# Substitutions in a nanobody against intracellular proteinase inhibitor

The target is intracellular proteinase inhibitor from Bacillaceae, possibly one domain of it: MLPLIFSCLFMFSSFSSMTGEILHYLNSGEEATLINETFRVMQVNGENGKYVVTGESRTKNGHFYYVVEDGHNELVSEKQVHTKAVFPSWSTFRLEVNIPERDLPENGAVILYLFERNKEGQIINGLPVKLETIQQS

The starting nanobody, numbered sequentially along its chain, is: QVQLQESGGGLVQAGGSLRLSCVASGRISSVDIMVWFRQAPGKERKFVAAIYWKFLYYAESVKGRFTISRDNAKNTVHLQMNSLKPEDTAVYYCHSVSMATDAHYWGKGTQVTVSS

Modelled complex:
Amino acid sequence: MLPLIFSCLFMFSSFSSMTGEILHYLNSGEEATLINETFRVMQVNGENGKYVVTGESRTKNGHFYYVVEDGHNELVSEKQVHTKAVFPSWSTFRLEVNIPERDLPENGAVILYLFERNKEGQIINGLPVKLETIQQS
Amino acid sequence: QVQLQESGGGLVQAGGSLRLSCVASGRISSVDIMVWFRQAPGKERKFVAAIYWKFLYYAESVKGRFTISRDNAKNTVHLQMNSLKPEDTAVYYCHSVSMATDAHYWGKGTQVTVSS
């Protein structure tokens, strides 16, 4: 149990170096906001359109949303995920993301966005998660 | 290879408004991170605002007064600055981070001076 938790932190840092750099960059500002107040991504696995993302969330209203985009196309339309616990309690989540290979970009990043919506429907508490960088050799 | 050019700076009275623009010469996608920083004379560069996809982030000192926005069709990011204060005086820099390549790009900056 404990060794796996430490491995998840290491893997998260190694695998999501770009995401970690973004969060560090934003948090190192004079008045940085806590971007991960709602989400903790522990593992991102997969390739070629088949991904598994595990982590924890503490949503205010018992659900969160995700989309997957590559900067030009919406690869997975917004989906709702129900959680068993609400803020301040953490709930685990496991997302299976499947994108047909024909829909993947030839070159570029495939990004999962995790977020909540407020009562006005506005996106809040977002976290980008890089699933894969695709480069045609 | 992306080149960034800021514009819209100038001298303004306290309480006034300015709109900064940052135009990219290369391709920018909606997943790339666009950031505004500012640097006052003799001080460290400080985060002001960021936009990526539909997520918006602001430094606490500008929240409610500044608005970041992006026009991907024109490869342009804007910073609308309202209710300006003398402490907002700085060179404002546009910054881009490519999510695909991890490349970082900086503009040359635009001066904003807010007089009391």

All structures and binding effects here come from computation, not experiment.

## F to R at position 55

The binder's F55, in CDR2, lies against target Y113, F115, I123, G126 and L127. Does changing it to R reduce predicted affinity?

Yes, sharply, so the starting design remains the reference for comparison. The variant has no reliable pose, probably because a charged side chain suits this largely hydrophobic patch poorly.

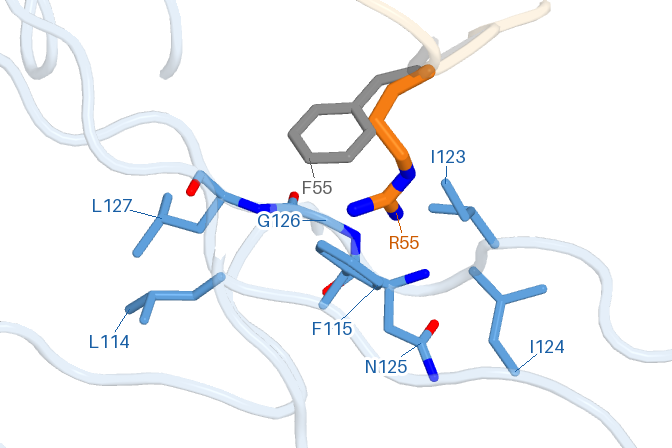
F to R at position 55, overlaid on the reference pose near target F115, I123 and L127, with the old side chain gray, the new one orange and target residues blue. The close-ups each come from a single predicted structure, whose polar contacts are dashed; the discussion ignores those that don't recur across predictions.

## S to N at position 30

In CDR1, S30 hydrogen-bonds to the backbone of target G71. Is the N variant predicted to be a stronger binder?

No, it should bind about as well, and the reference stands. The pose shifts and N30 rests against G71 without the hydrogen bond, which therefore seems dispensable.

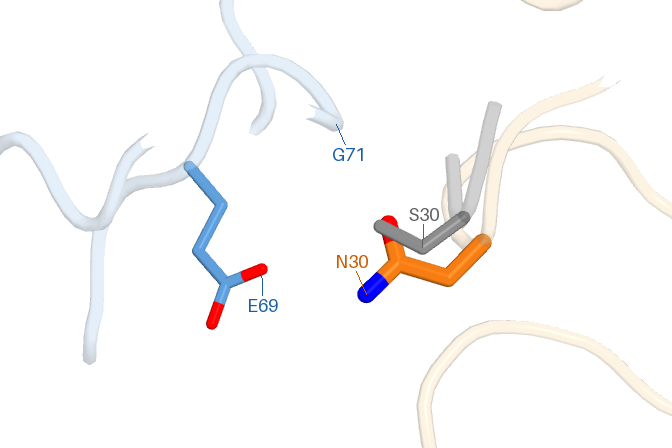
S to N at position 30, with target E69 and G71.

## F to W at position 55

Could replacing the binder's F55, which contacts target Y113, F115 and I123, with W weaken the modelled interaction?

Yes, it likely weakens it greatly, and W is not kept. No dependable pose emerges. Aromatic character alone appears insufficient, and the larger double ring may not fit.

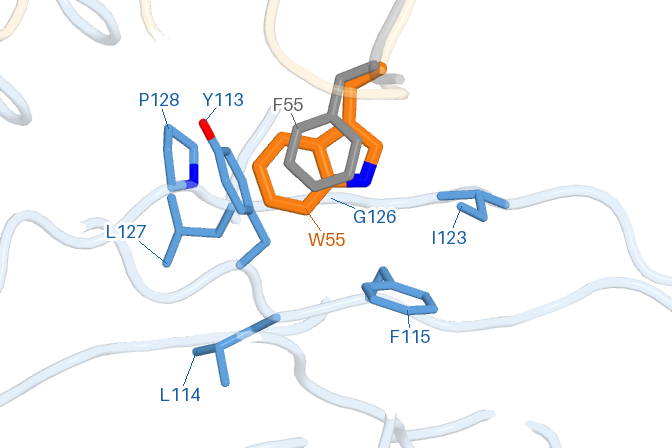
F to W at position 55, overlaid on the reference pose near target Y113, F115 and I123.

## H to N at position 104

H104, in CDR3, only grazes target E21. Where does a substitution to N fall: stronger binder, weaker binder, or no change?

No change is predicted, so H104 stays. N104 makes no lasting contact, and the binder's D102 leaves target M18 as the pose shifts. Neither lost contact seems to contribute much.

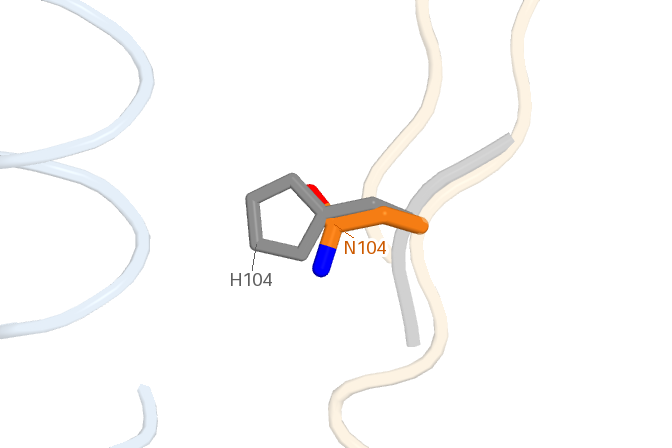
H to N at position 104, with the old binder overlaid on the new pose and no target residue near enough to draw.

## A to N at position 59

A59, in CDR2, has no stable contact with the target. Does changing it to N reduce computed affinity?

No, it leaves it about as is, and the reference is unchanged. Although the pose moves, N59 also fails to engage the target, which probably explains the tolerance.

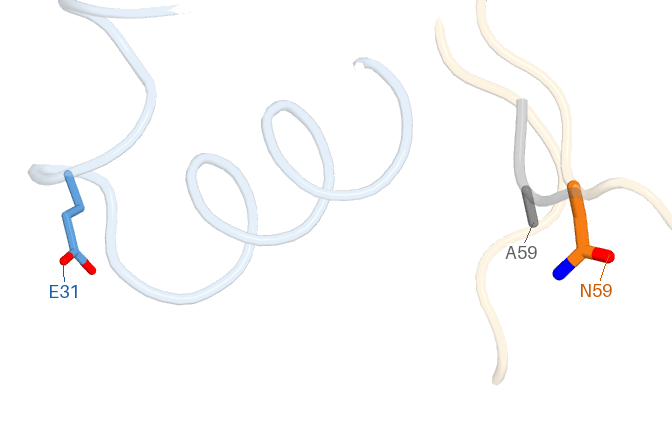
A to N at position 59, with target E31.

## W to Y at position 53

In CDR2, W53 contacts target V67, E69, Y113, F115 and I123, and hydrogen-bonds to E69. Is the Y variant expected to be a stronger binder?

No, its predicted binding is similar, and W53 stays. Y53 still meets V67, E69 and Y113 but loses the rest, including the hydrogen bond. In the shifted pose, binder F37, F47 and D102 also part from target Y25, L26 and M18, respectively. A single ring apparently preserves what matters here.

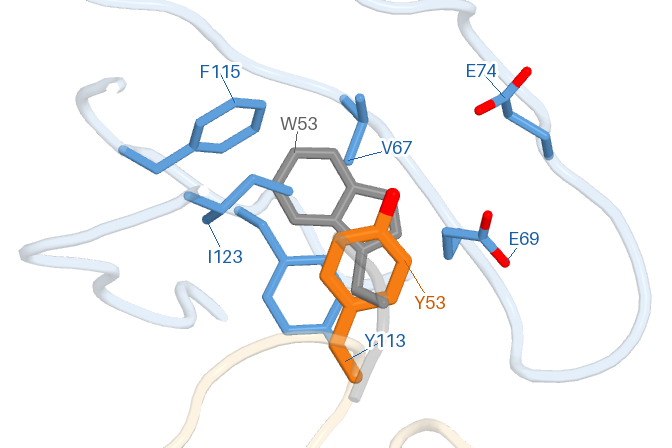
W to Y at position 53, with target V67, E69, Y113, F115 and I123.

## F to E at position 55

Could putting E in place of the binder's F55, beside target F115, I123 and L127, weaken the predicted interaction?

Yes, it likely weakens it, and the substitution is dropped. The complex cannot be modelled with confidence. Both charges have now fared poorly, consistent with the cost of shielding a charge from water against nonpolar residues.

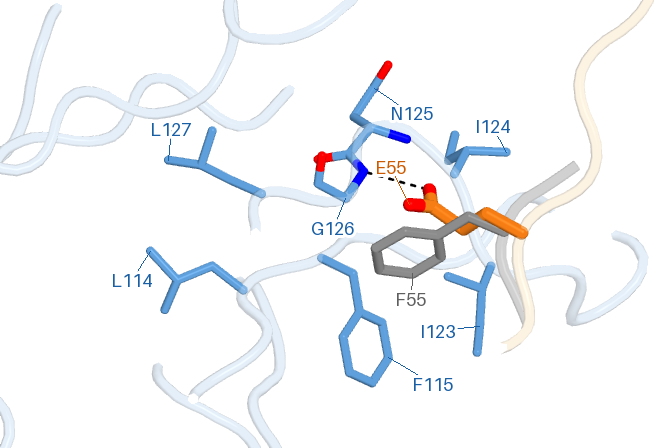
F to E at position 55, with target F115, I123, G126 and L127.

## W to F at position 53

The binder's W53 spans target V67, Y113, F115 and I123 and hydrogen-bonds to E69. Which bin fits a substitution to F: stronger binder, weaker binder, or no change?

No change is expected, so the reference holds. Like Y, F keeps contact with V67, E69 and Y113. Its ring cannot donate a hydrogen bond, suggesting that packing matters more than the bond to E69.

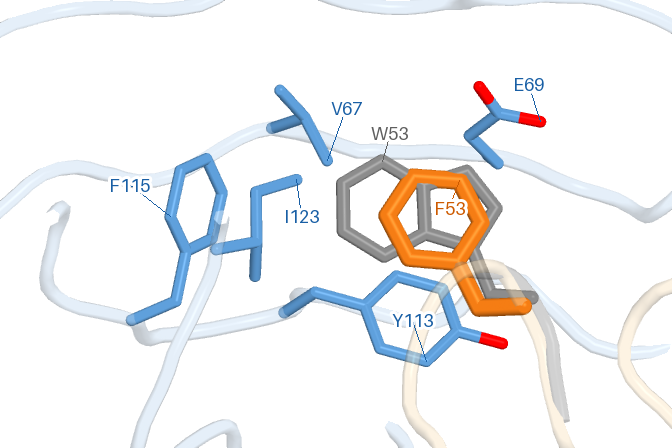
W to F at position 53, with target V67, E69, Y113, F115 and I123.

## S to F at position 29, S to E at position 30, F to Y at position 55

In CDR1, S29 brushes target G71 and S30 bonds to its backbone, while F55 occupies the patch around target F115. Do these three substitutions reduce predicted affinity?

Yes, by a large margin, and none is kept. No trustworthy pose is found. Position 55 is a suspect given its sensitivity, but this variant cannot separate the three effects.

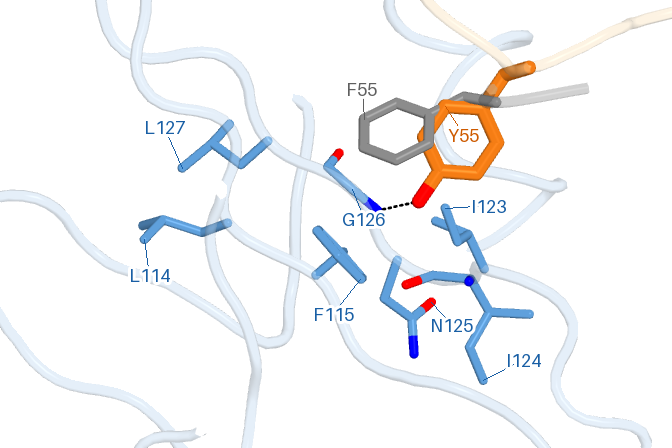
F to Y at position 55, with target F115, I123, G126 and L127.

## W to D at position 53

The binder's W53 covers target V67, E69 and Y113, among others. Is the D variant a stronger binder in the prediction?

No, it is predicted to be far weaker, and W53 remains. The pose is uncertain. Unlike F or Y, D offers no ring for packing, and it would bring a negative charge near the target's acidic E69.

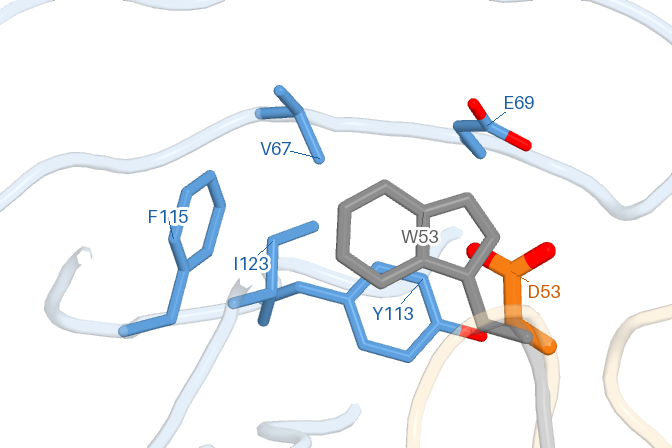
W to D at position 53, overlaid on the reference pose near target V67, E69 and Y113.

## V to K at position 97, S to D at position 98, M to L at position 99

In CDR3, V97 and M99 contact target M18, which S98 only skims. M99 also meets target I111 and makes a backbone hydrogen bond to K130. Could these substitutions weaken the computed interaction?

Yes, they likely do, and the set is discarded. The variant lacks a convincing pose. Two new charges near nonpolar M18 may be responsible, though M to L could also contribute.

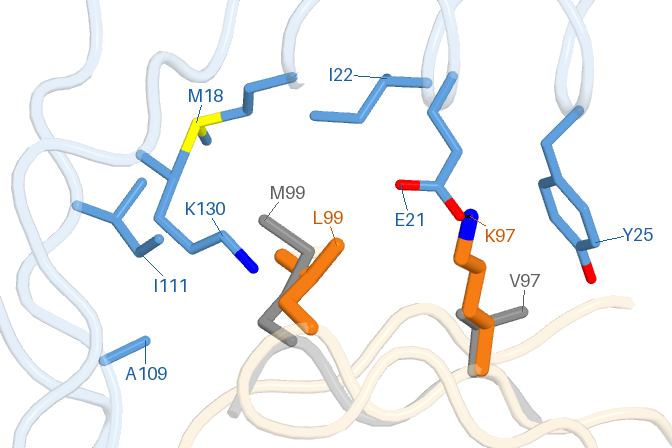
V to K at position 97 and M to L at position 99, with target M18, I111 and K130.

## S to I at position 29, Y to F at position 52, D to L at position 102

S29 lightly touches target G71, and Y52 in CDR2 lies against P128. D102 in CDR3 contacts target M18 and forms a salt bridge with K130. Is the result a stronger binder, a weaker binder, or no change?

A weaker binder is predicted, so the reference stands. No pose is well defined. Leucine cannot form the salt bridge, a plausible cause, but no substitution is tested alone here.

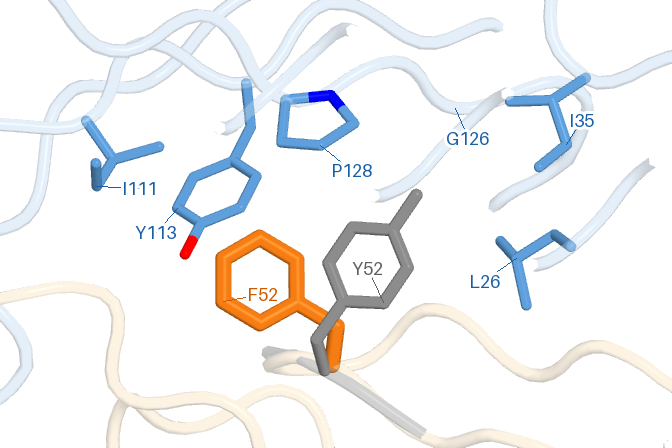
Y to F at position 52, overlaid on the reference pose near target Y113, G126 and P128.

## V to L at position 97

The binder's V97 sits against target M18. Does changing it to L reduce predicted affinity?

No, it raises it, and this variant becomes the reference. L97 has no persistent target contact, so the contacts do not explain the gain.

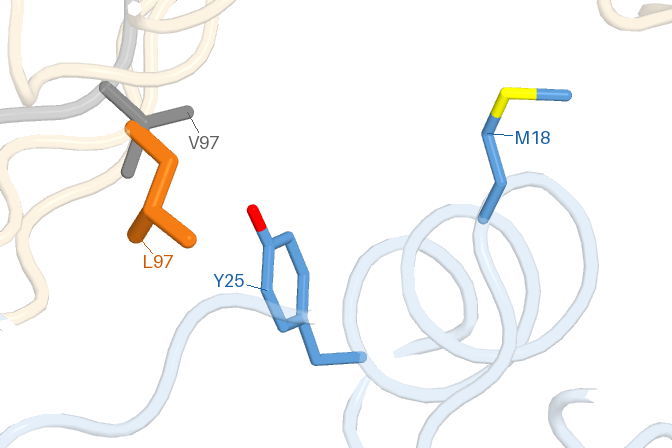
V to L at position 97, with target M18 and Y25.

## S to A at position 29, I to L at position 33, V to Q at position 35

In the reference's CDR1, I33 contacts target I22, while S29 grazes D70 and G71 and V35 grazes L26. Is this triple variant expected to be a stronger binder?

No, its predicted binding is much weaker, and the reference is retained. Its placement on the target is unreliable. A longer, polar Q might disturb packing near the target's helical L26, but the cause is not isolated.

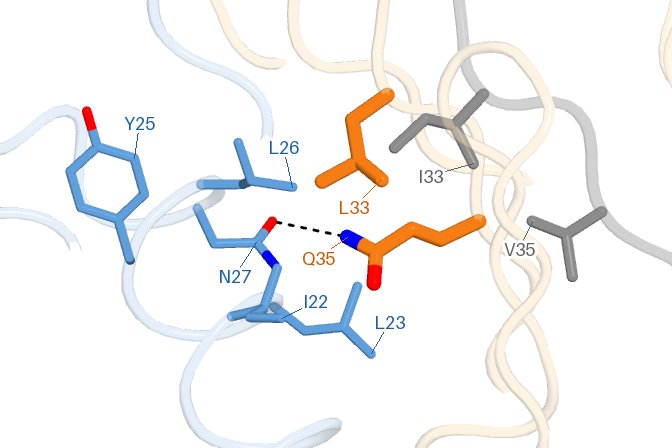
I to L at position 33 and V to Q at position 35, with target I22, Y25 and L26.

## F to Y at position 55

In the reference, F55 contacts target Y113, F115, I123 and G126. Could Y, which adds just a hydroxyl, weaken the modelled interaction?

Yes, it likely weakens it, so F55 stays. Y55 retains only Y113 and I123. The pose shifts: binder Y52 gains a hydrogen bond to target E69, but W53 loses target V67, and V31 loses G71 and I111. Taken with R, W and E, this suggests a site intolerant of added polarity or bulk.

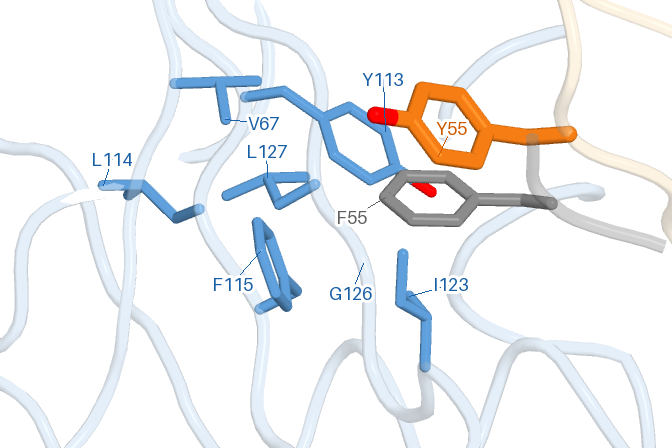
F to Y at position 55, with target Y113, F115, I123 and G126.

## Y to I at position 52

The reference's Y52 lies against target Y113 and P128. Which bin suits a substitution to I: stronger binder, weaker binder, or no change?

A much stronger binder is predicted, and it becomes the reference. I52 keeps both contacts, and in the shifted pose the binder's F55 gains target L127 and P128. The smaller side chain may let F55 settle more fully. That apparently outweighs losing hydrogen bonds from binder S30 to target G71 and binder A100 to target T133.

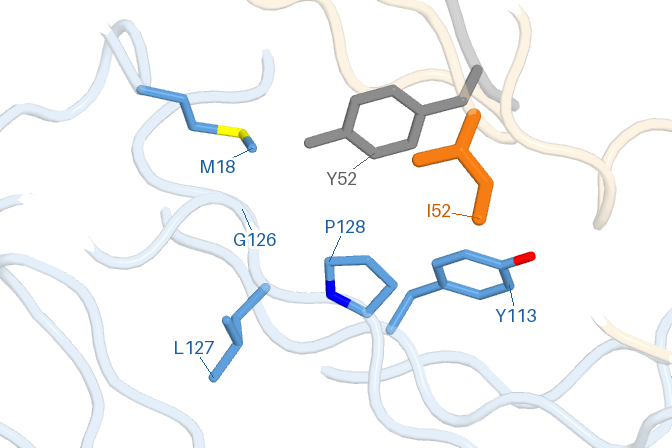
Y to I at position 52, with target Y113, L127 and P128.

## S to T at position 30, I to P at position 33, A to L at position 59

The reference's S30 only brushes target E69, G71 and Y113, and I33 and A59 make no consistent contact. Do these substitutions reduce computed affinity?

Yes, they reduce it, and none is carried forward. P33 reaches target L26, while T30 and L59 make only glancing contacts. As the pose moves, binder V31 gains target E69 and Y113, but I52 loses Y113 and W53 loses its bond to E69. Proline may constrain CDR1 unfavorably, though its effect is not isolated.

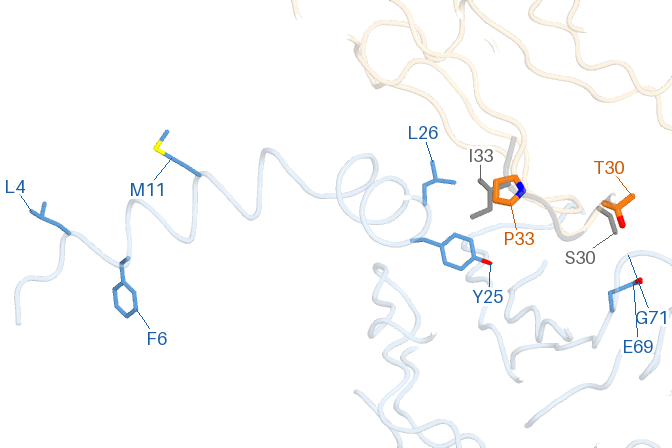
S to T at position 30 and I to P at position 33, with target L26, E69 and G71.

## S to N at position 30, V to T at position 31, I to F at position 33

In the reference's CDR1, S30 skims target E69, G71 and Y113, V31 contacts D70, G71 and I111, and I33 has no regular partner. Is this variant predicted to be a stronger binder?

Yes, stronger, and it becomes the reference. F33 lies against target Y25 and P128, T31 keeps D70 and I111, and N30 grazes E69 and Y113. The pose shifts, and binder I52 loses target Y113. The ring's new packing is a plausible benefit, especially as N30 alone was neutral in the starting design, but credit belongs to the set.

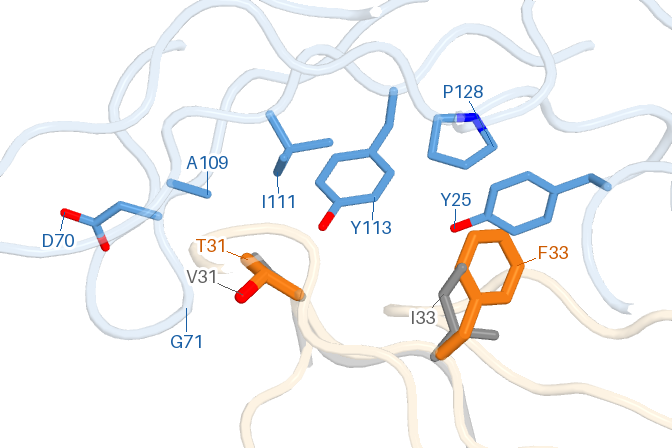
V to T at position 31 and I to F at position 33, with target Y25, D70, I111 and P128.

## What this target wants from a binder

The best design carries N30, T31, F33, I52 and L97, and is predicted to bind far better than the start: QVQLQESGGGLVQAGGSLRLSCVASGRISNTDFMVWFRQAPGKERKFVAAIIWKFLYYAESVKGRFTISRDNAKNTVHLQMNSLKPEDTAVYYCHSLSMATDAHYWGKGTQVTVSS

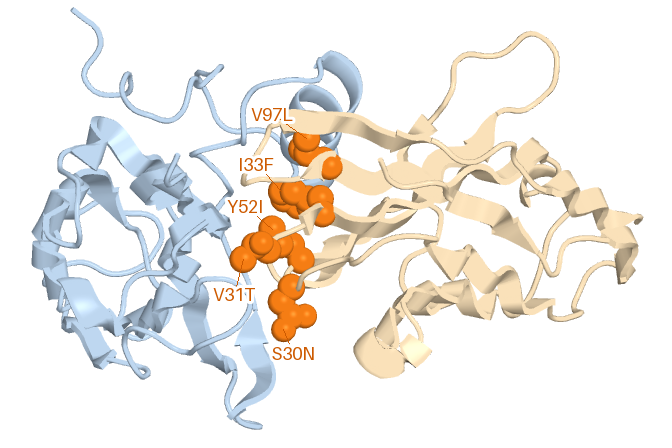
The final complex, with the target pale blue, the binder pale orange and side chains that differ from the start as orange spheres.

The predictions favor a hydrophobic CDR2 against the target's strands around Y113, F115, I123 and P128. Position 55 prefers F over every replacement tried. Position 53 appears to need an aromatic ring, with W, F and Y comparable, and position 52 does much better with compact, nonpolar I than with Y.

Around this core, they favor L at position 97, which meets target Y25 in the final complex, and the CDR1 set in which F33 bridges target Y25 and P128. Binder M99 and D102 hold target K130 through a backbone hydrogen bond and a salt bridge. Both seem worth preserving, although neither was changed alone. Positions 30, 59 and 104 accept N with little predicted effect.

The predictions argue against charge at position 53 or 55, and against extra bulk or a hydroxyl at 55. Less certainly, because they come only in combinations, they also discourage charges at 97 and 98, proline at 33 and glutamine at 35.